The target is an anti-sigma factor from Actinomycetes.

Target sequence (possibly a single domain): MSDDITGGPDADADETHGTDEIDGVSIELSNDEALVLFEWLAHRDEAGDLPLEDAAEQRVLSDIHAGLEIALEDALSPEYAELLAAARKNVRDAPQ

Starting nanobody, numbered sequentially along the chain: EVQLVESGGGLVQAGGSLRLSCVASGITISKRIMAWYRQPPGNERDWVATIGPPKTKYADSVKGRFTVSRDNAKNTLYLQMNSLEPEDTATYYCWDRRSEIWGQGTLVTVSS

The predicted pose of the binder on its target:
Amino acid sequence: MSDDITGGPDADADETHGTDEIDGVSIELSNDEALVLFEWLAHRDEAGDLPLEDAAEQRVLSDIHAGLEIALEDALSPEYAELLAAARKNVRDAPQ
Amino acid sequence: EVQLVESGGGLVQAGGSLRLSCVASGITISKRIMAWYRQPPGNERDWVATIGPPKTKYADSVKGRFTVSRDNAKNTLYLQMNSLEPEDTATYYCWDRRSEIWGQGTLVTVSS
């Protein structure tokens, strides 16, 4: 309720920026989908098997990975393995 | 091969400070999600903190007293422990989430 949280328009500059300027492409993922993607991105970078053709691709993937870490409450959770398993199950079992 | 080696543990009086180090090899820690855990004598291993590329998360029991940081040039993860309490007595372990490798641990004893 503090003004720094809500009354400070610049406290959420990323949200204000995204709200005031519609310049990009937005994609909506459920929390489960985002967690699955977050884990996959981490493994692809470490495996070194991803066939990137340009440095821009690495930059985009790195930006997405970091953004997902920030957005996901559970990315750094000590219960991560259980949350990931549940997320994977939910995504696999979701109605098409 | 991933190896994690902790050091810096020892005996310290309540209210004191220690800094633990975890030197990593076989990985570049700047890109890794890594964690500190601790195992009090006779108890299960407890989560302390997890560090990711842009932020760090702490257990409620250590917030404001412990700080995780890394030195990418030395490939070393640190745990700065301030305002230590006897309940912080434990063997402290460094952990890499992707490889699931644990270090061997370093003992911290906080005396009253």

All structures here are predictions, and every effect on binding is computed from them rather than measured.

## Variant 1: K55R

The binder's Lys55, in CDR2, hydrogen-bonds to the backbone of target Ile70 and lies against Leu76. Swapping in arginine is predicted to be harmful, so the starting design remains the incumbent. The variant cannot be placed on the target reliably, which leaves no contacts to explain the loss.

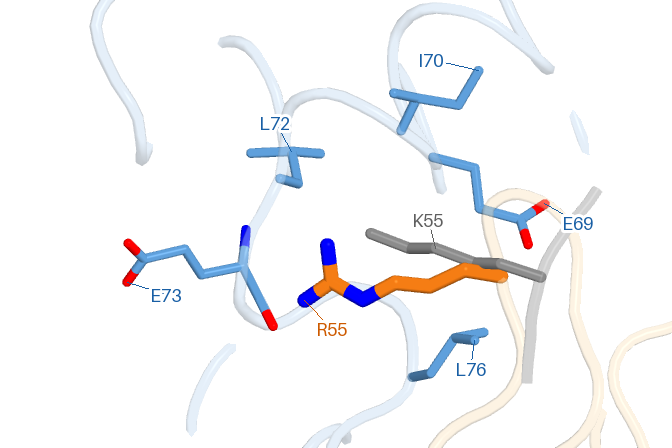
K55R laid onto the starting design's pose near target Glu69, Ile70 and Leu76, with the old side chain gray, the new one orange and target residues blue. The close-ups each come from a single predicted structure, whose polar contacts are dashed; some don't hold up in repeat predictions, and the text doesn't count them.

## Variant 2: P54V

Next door in CDR2, Pro54 rests against target Glu69 and Ile70. Valine here is predicted to be very helpful, and this variant becomes the incumbent.

Val54 keeps those contacts, reaches target Ala66 and forms a hydrogen bond from its backbone to Glu69, although binder Lys55 loses its bond to the Ile70 backbone. Proline has no backbone NH, so replacing it may free a donor for the glutamate. The compact, branched side chain probably also suits the nonpolar helix surface at Ala66 and Ile70.

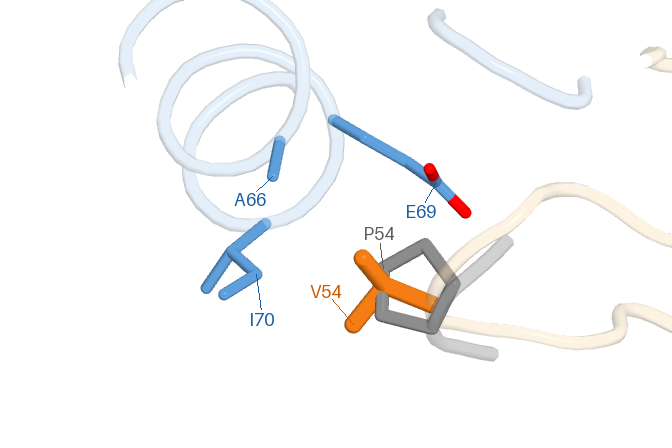
P54V beside target Ala66, Glu69 and Ile70.

## Variant 3: R98S

In the incumbent, CDR3's Arg98 leans on target His43, hydrogen-bonds to its backbone and forms a salt bridge with Asp45. Shortening it to serine is predicted to be harmless but no improvement, and the arginine stays. Ser98 gives up those contacts and hydrogen-bonds to target Glu46. Either the new bond compensates, or the arginine's contacts contribute little.

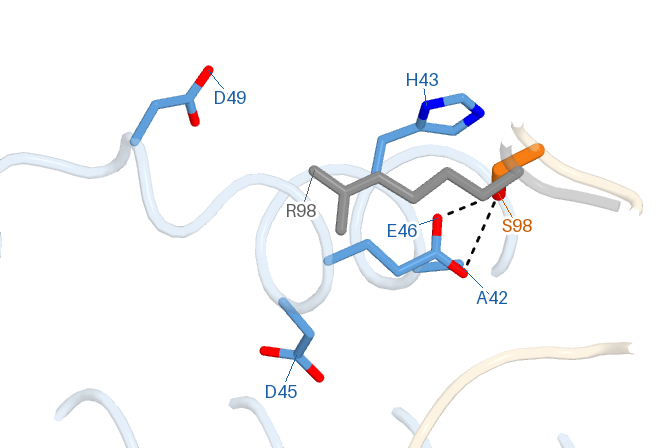
R98S with target His43, Asp45 and Glu46.

## Variant 4: V54R

Binder Val54 touches target Ala66, Glu69 and Ile70, with a backbone hydrogen bond to Glu69. An arginine in its place is predicted to be harmful, and valine is kept.

Arg54 retains all of this and adds a salt bridge to Glu69. Nearby, binder Pro53 meets Glu69, and Lys55 trades its backbone bond with Glu69 for bonds to the target backbone at Ile70 and Leu72. Binder Arg98 loses its bond to the His43 backbone. These contacts do not readily explain the result, though a long, flexible, charged residue may suit the patch less well than a compact nonpolar one.

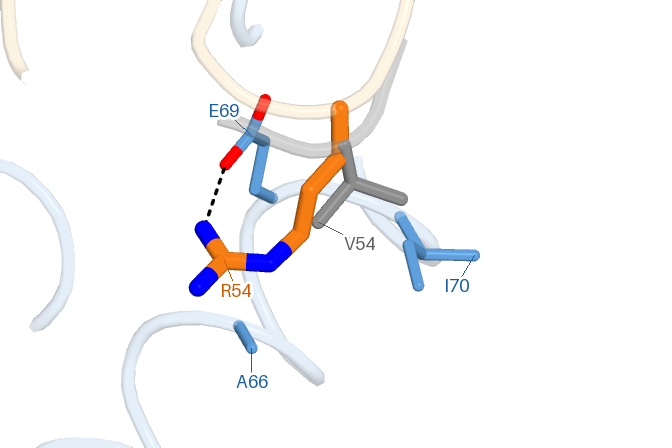
V54R with target Ala66, Glu69 and Ile70.

## Variant 5: G52A

Gly52 in CDR2 only grazes target Glu69 and Leu76. Adding a methyl group is predicted to be neutral, leaving the incumbent unchanged. Ala52 sits more firmly against both residues, but binder Ile33 loses touch with Leu76 and Lys55 loses its bond to the Glu69 backbone. The gains and losses may cancel in a space with little room to spare.

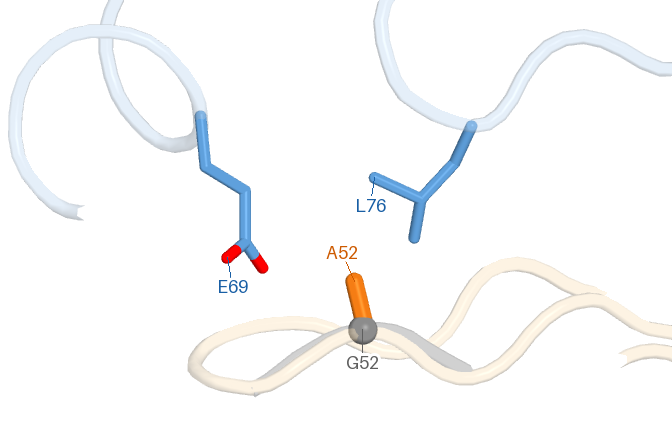
G52A next to target Glu69 and Leu76.

## Variant 6: K31I

CDR1's Lys31 makes only glancing contact with target Ser62. The swap to isoleucine is predicted to make no real difference and is not carried forward. Ile31 lies against target Glu46, but a nonpolar side chain probably has little to offer a carboxylate at the rim of the interface.

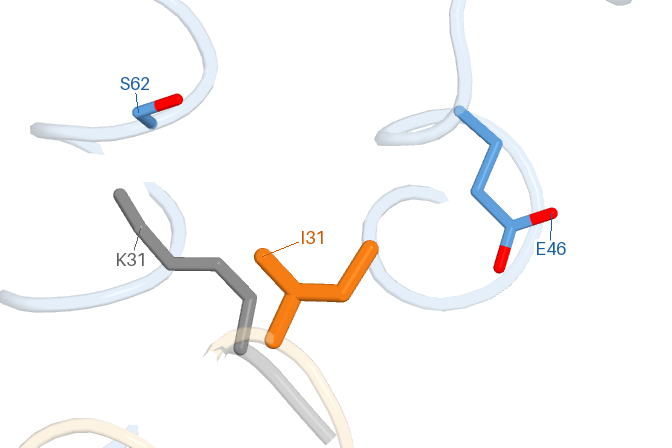
K31I with target Glu46 and Ser62.

## Variant 7: R97N

Arg97 in CDR3 hydrogen-bonds to the backbone of target Ala75 and lies against the ring of Tyr80. Asparagine is predicted to be severely harmful, so the incumbent stands. Asn97 loses the bond and only brushes Tyr80, and a new bond from binder Arg98 to the target's Ala42 backbone does not make up for it. Asparagine is probably too short to do the arginine's work.

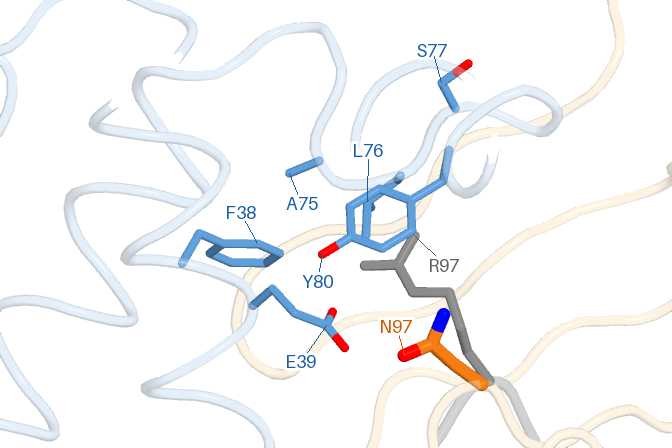
R97N among target Phe38, Ala75 and Tyr80.

## Variant 8: R97H

Histidine now replaces the same arginine, the partner of target Ala75 and Tyr80. This swap is also predicted to be very harmful and is dropped. His97 keeps contact with Tyr80 and hydrogen-bonds to target Glu39, but the Ala75 bond is gone, as is the bond from binder Lys55 to the Glu69 backbone. Touching Tyr80 seems insufficient, even with a different hydrogen bond added.

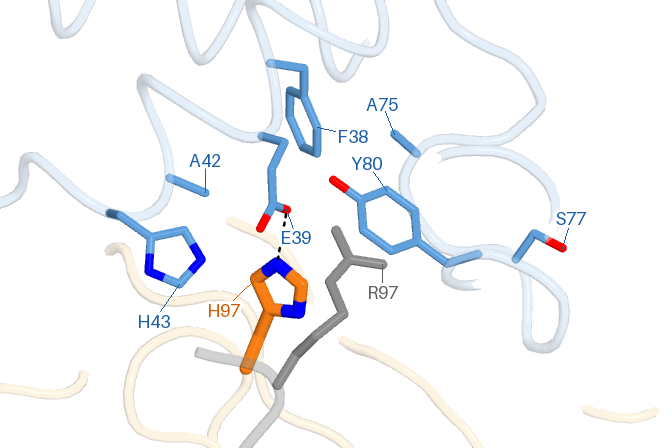
R97H with target Glu39, Ala75 and Tyr80.

## Variant 9: K31H

Binder Lys31, which skims target Ser62, is changed to histidine. The change is predicted to be harmless, with no gain, and lysine is retained. His31 makes only a faint contact with target Asp45. With three quite different side chains faring alike, this position appears to contribute little.

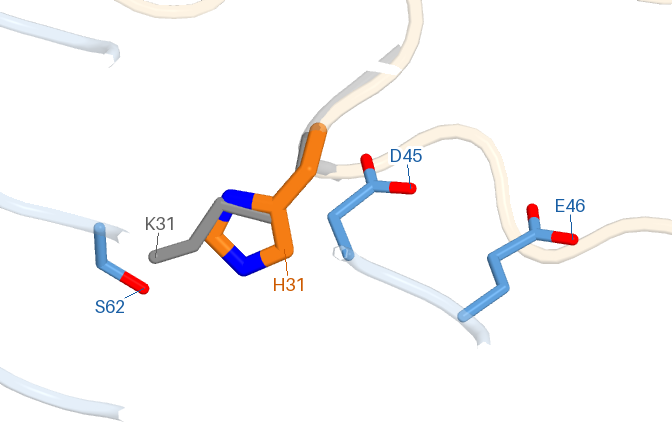
K31H near target Asp45, Glu46 and Ser62.

## Variant 10: R97Y

Tyrosine takes the place of binder Arg97, which bonds to the target's Ala75 backbone and rests on Tyr80. It is predicted to be strongly harmful, and the incumbent holds. No dependable binding arrangement emerges. A rigid phenol plausibly cannot follow the arginine's path to Ala75, but there are no contacts to confirm this.

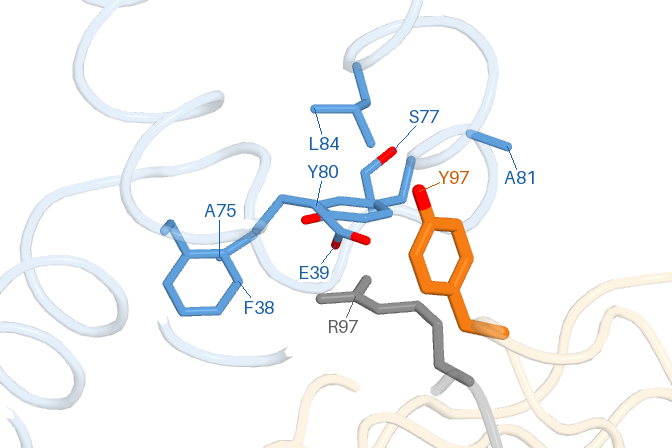
R97Y with target Phe38, Ala75 and Tyr80.

## Variant 11: T56S

Thr56 in CDR2 is in marginal contact with target Leu76. Serine is predicted to be neutral and is not adopted. Ser56 touches Leu76 just as lightly, suggesting that the threonine's methyl group does little for the interface.

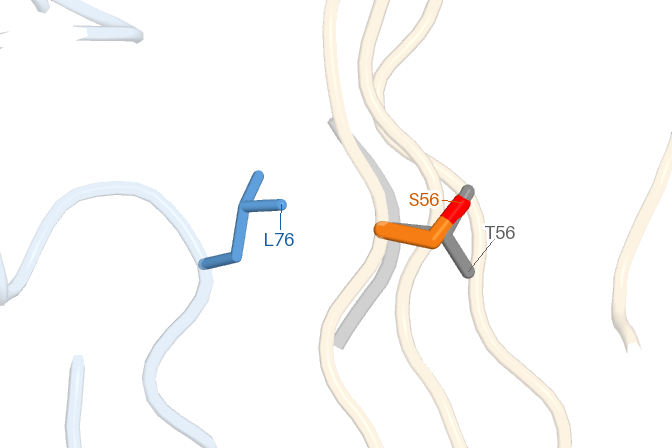
T56S beside target Leu76.

## Variant 12: G52K

Binder Gly52, just within reach of target Glu69 and Leu76, becomes lysine. The swap is predicted to be highly harmful, so glycine stays. The modelled complex is too uncertain to read contacts from. Since alanine is tolerated, the likely problem is fitting a long, charged side chain into a tight space, even with a glutamate close by.

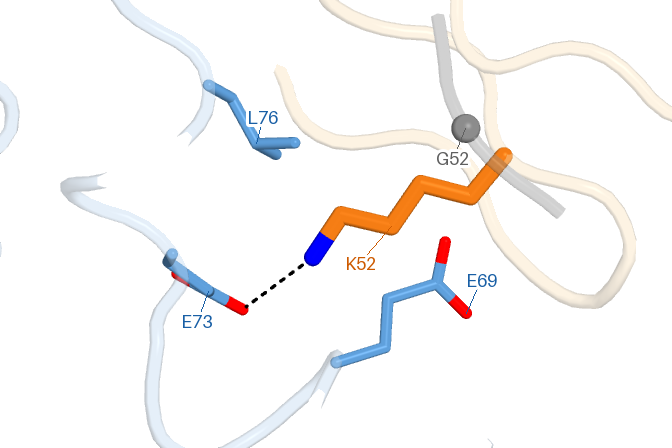
G52K with target Glu69, Glu73 and Leu76.

## Variant 13: T50Q

In the incumbent, CDR2's Thr50 sits against target Leu76. Glutamine here is predicted to be very harmful and is set aside. The variant has no trustworthy placement on the target, so the cause is uncertain. A longer polar side chain may crowd the spot where Leu76 meets the binder.

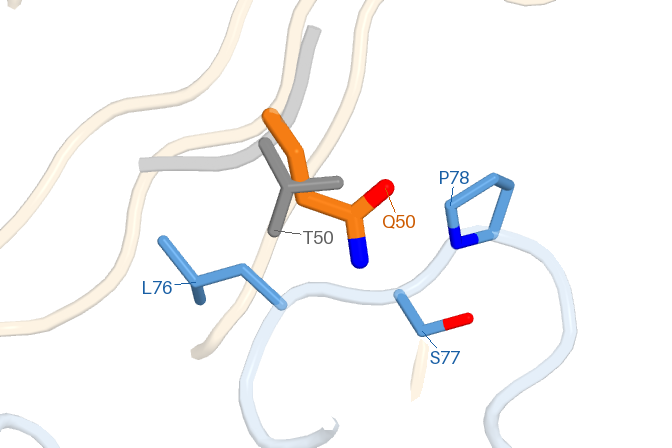
T50Q near target Leu76, Ser77 and Pro78.

## Variant 14: K55R

The first swap returns, now alongside Val54. In this setting binder Lys55 touches target Glu69 and Ile70, bonding to Glu69 through its own backbone and also to that residue's backbone. This time arginine is predicted to be harmless, though not helpful, and the incumbent is unchanged.

Arg55 keeps the bonds to Glu69, adds one to the target's Leu72 backbone and lies against Leu76 in place of Ile70. The contrast with the first variant suggests that Val54 seats the loop well enough to accept either basic residue. The effect of a swap can depend on its neighbors.

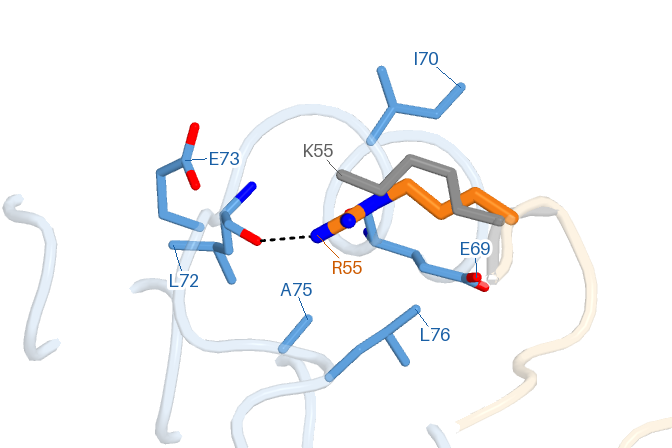
K55R with target Glu69, Ile70, Leu72 and Leu76.

## Variant 15: I33Y

Ile33 in CDR1 makes nonpolar contact with target Phe38 and Leu76. Tyrosine is predicted to be helpful, and the variant carrying I33Y/P54V becomes the incumbent.

Tyr33 keeps both contacts and extends to target His65 and Glu69, hydrogen-bonding to each. Its ring probably preserves the hydrophobic fit while its hydroxyl reaches polar groups that isoleucine cannot use. Binder Lys31 and Arg32 also settle against target Asp45 and Glu46, respectively. Lys55 and Arg98 lose their bonds to the target backbone at Glu69 and His43, apparently an affordable cost.

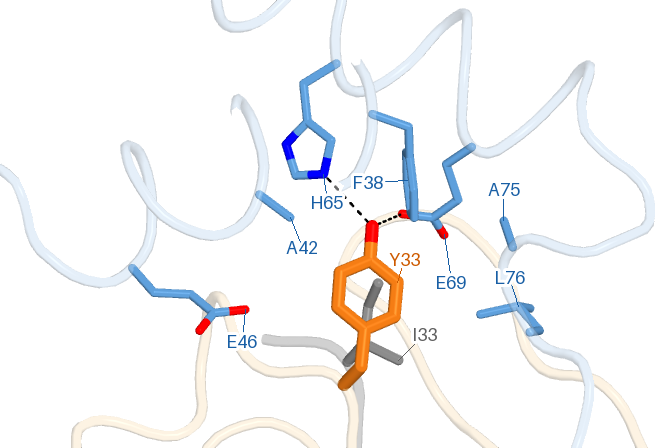
I33Y among target Phe38, His65, Glu69 and Leu76.

## Variant 16: R97K

In the new incumbent, Arg97 still bonds to the target's Ala75 backbone and lies along Tyr80. Lysine, which preserves the charge, is predicted to be harmful, and arginine remains.

Lys97 touches Tyr80 and forms a salt bridge with target Glu39, but misses Ala75. Binder Arg32 also loses its salt bridge to target Glu46. The penalty is smaller than for the other swaps here, although those were made before Tyr33 was in place. Length and charge may therefore recover part of the role, while the rest seems to need the flat guanidinium group and its bond to Ala75.

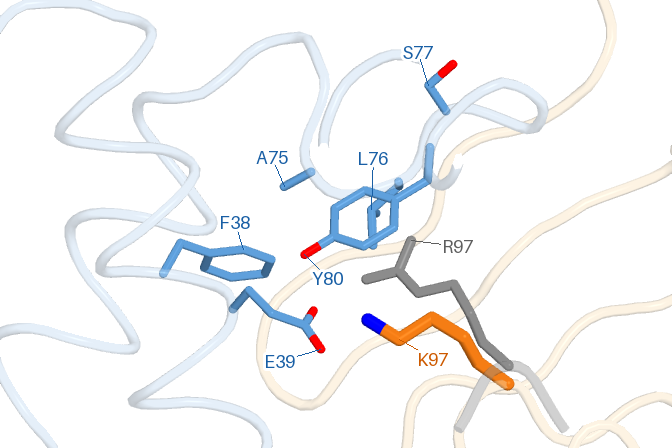
R97K with target Glu39, Ala75 and Tyr80.

## Variant 17: T56M

Binder Thr56, at the fringe of target Leu76, is replaced by methionine. This is predicted to have no appreciable effect and is not kept. Met56 makes the same slight contact despite its length, so the side chain probably points mostly away from the target.

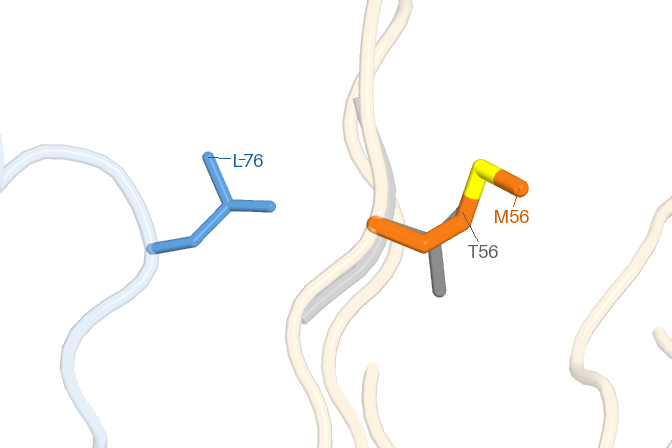
T56M beside target Leu76.

## What the predictions favor

The best design carries I33Y/P54V. It has a confidently modelled interface and is predicted to bind far better than the starting nanobody.

Final sequence: EVQLVESGGGLVQAGGSLRLSCVASGITISKRYMAWYRQPPGNERDWVATIGPVKTKYADSVKGRFTVSRDNAKNTLYLQMNSLEPEDTATYYCWDRRSEIWGQGTLVTVSS

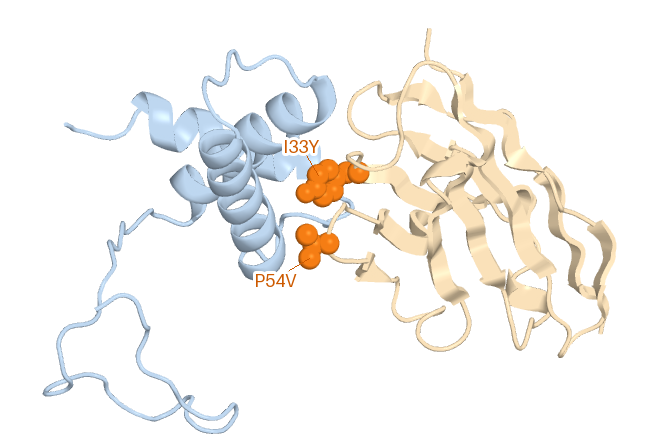
The final complex, with the target pale blue, the binder pale orange and the changed side chains at positions 33 and 54 as orange spheres.

The predictions favor a binder that surrounds target Leu76 and engages the helix carrying His65, Ala66, Glu69 and Ile70. At binder position 33 they favor tyrosine, which combines nonpolar contact at Phe38 and Leu76 with hydrogen bonds to His65 and Glu69. At 54 they favor valine, a compact nonpolar residue with a backbone NH available to Glu69. At 97 they favor arginine over every alternative tried, apparently because it both bonds to the Ala75 backbone and lies against Tyr80.

Binder positions 50 and 52 appear to need small residues: threonine at 50, and glycine or alanine at 52. Position 55 accepts lysine or arginine once Val54 is present, while 31, 56 and 98 tolerate the swaps tried without gaining from them. Binder Arg32, Trp47 and Lys57 contact target Glu46, Pro78 and Leu76, respectively, but their importance is untested.

The things to avoid are long side chains at 50 and 52, replacing Arg97, and adding positive charge merely because the target is acidic. The salt bridges made by Arg54 and Lys97 both come with worse predicted binding, so fit and backbone hydrogen bonds seem to count for more here than an extra charge pair.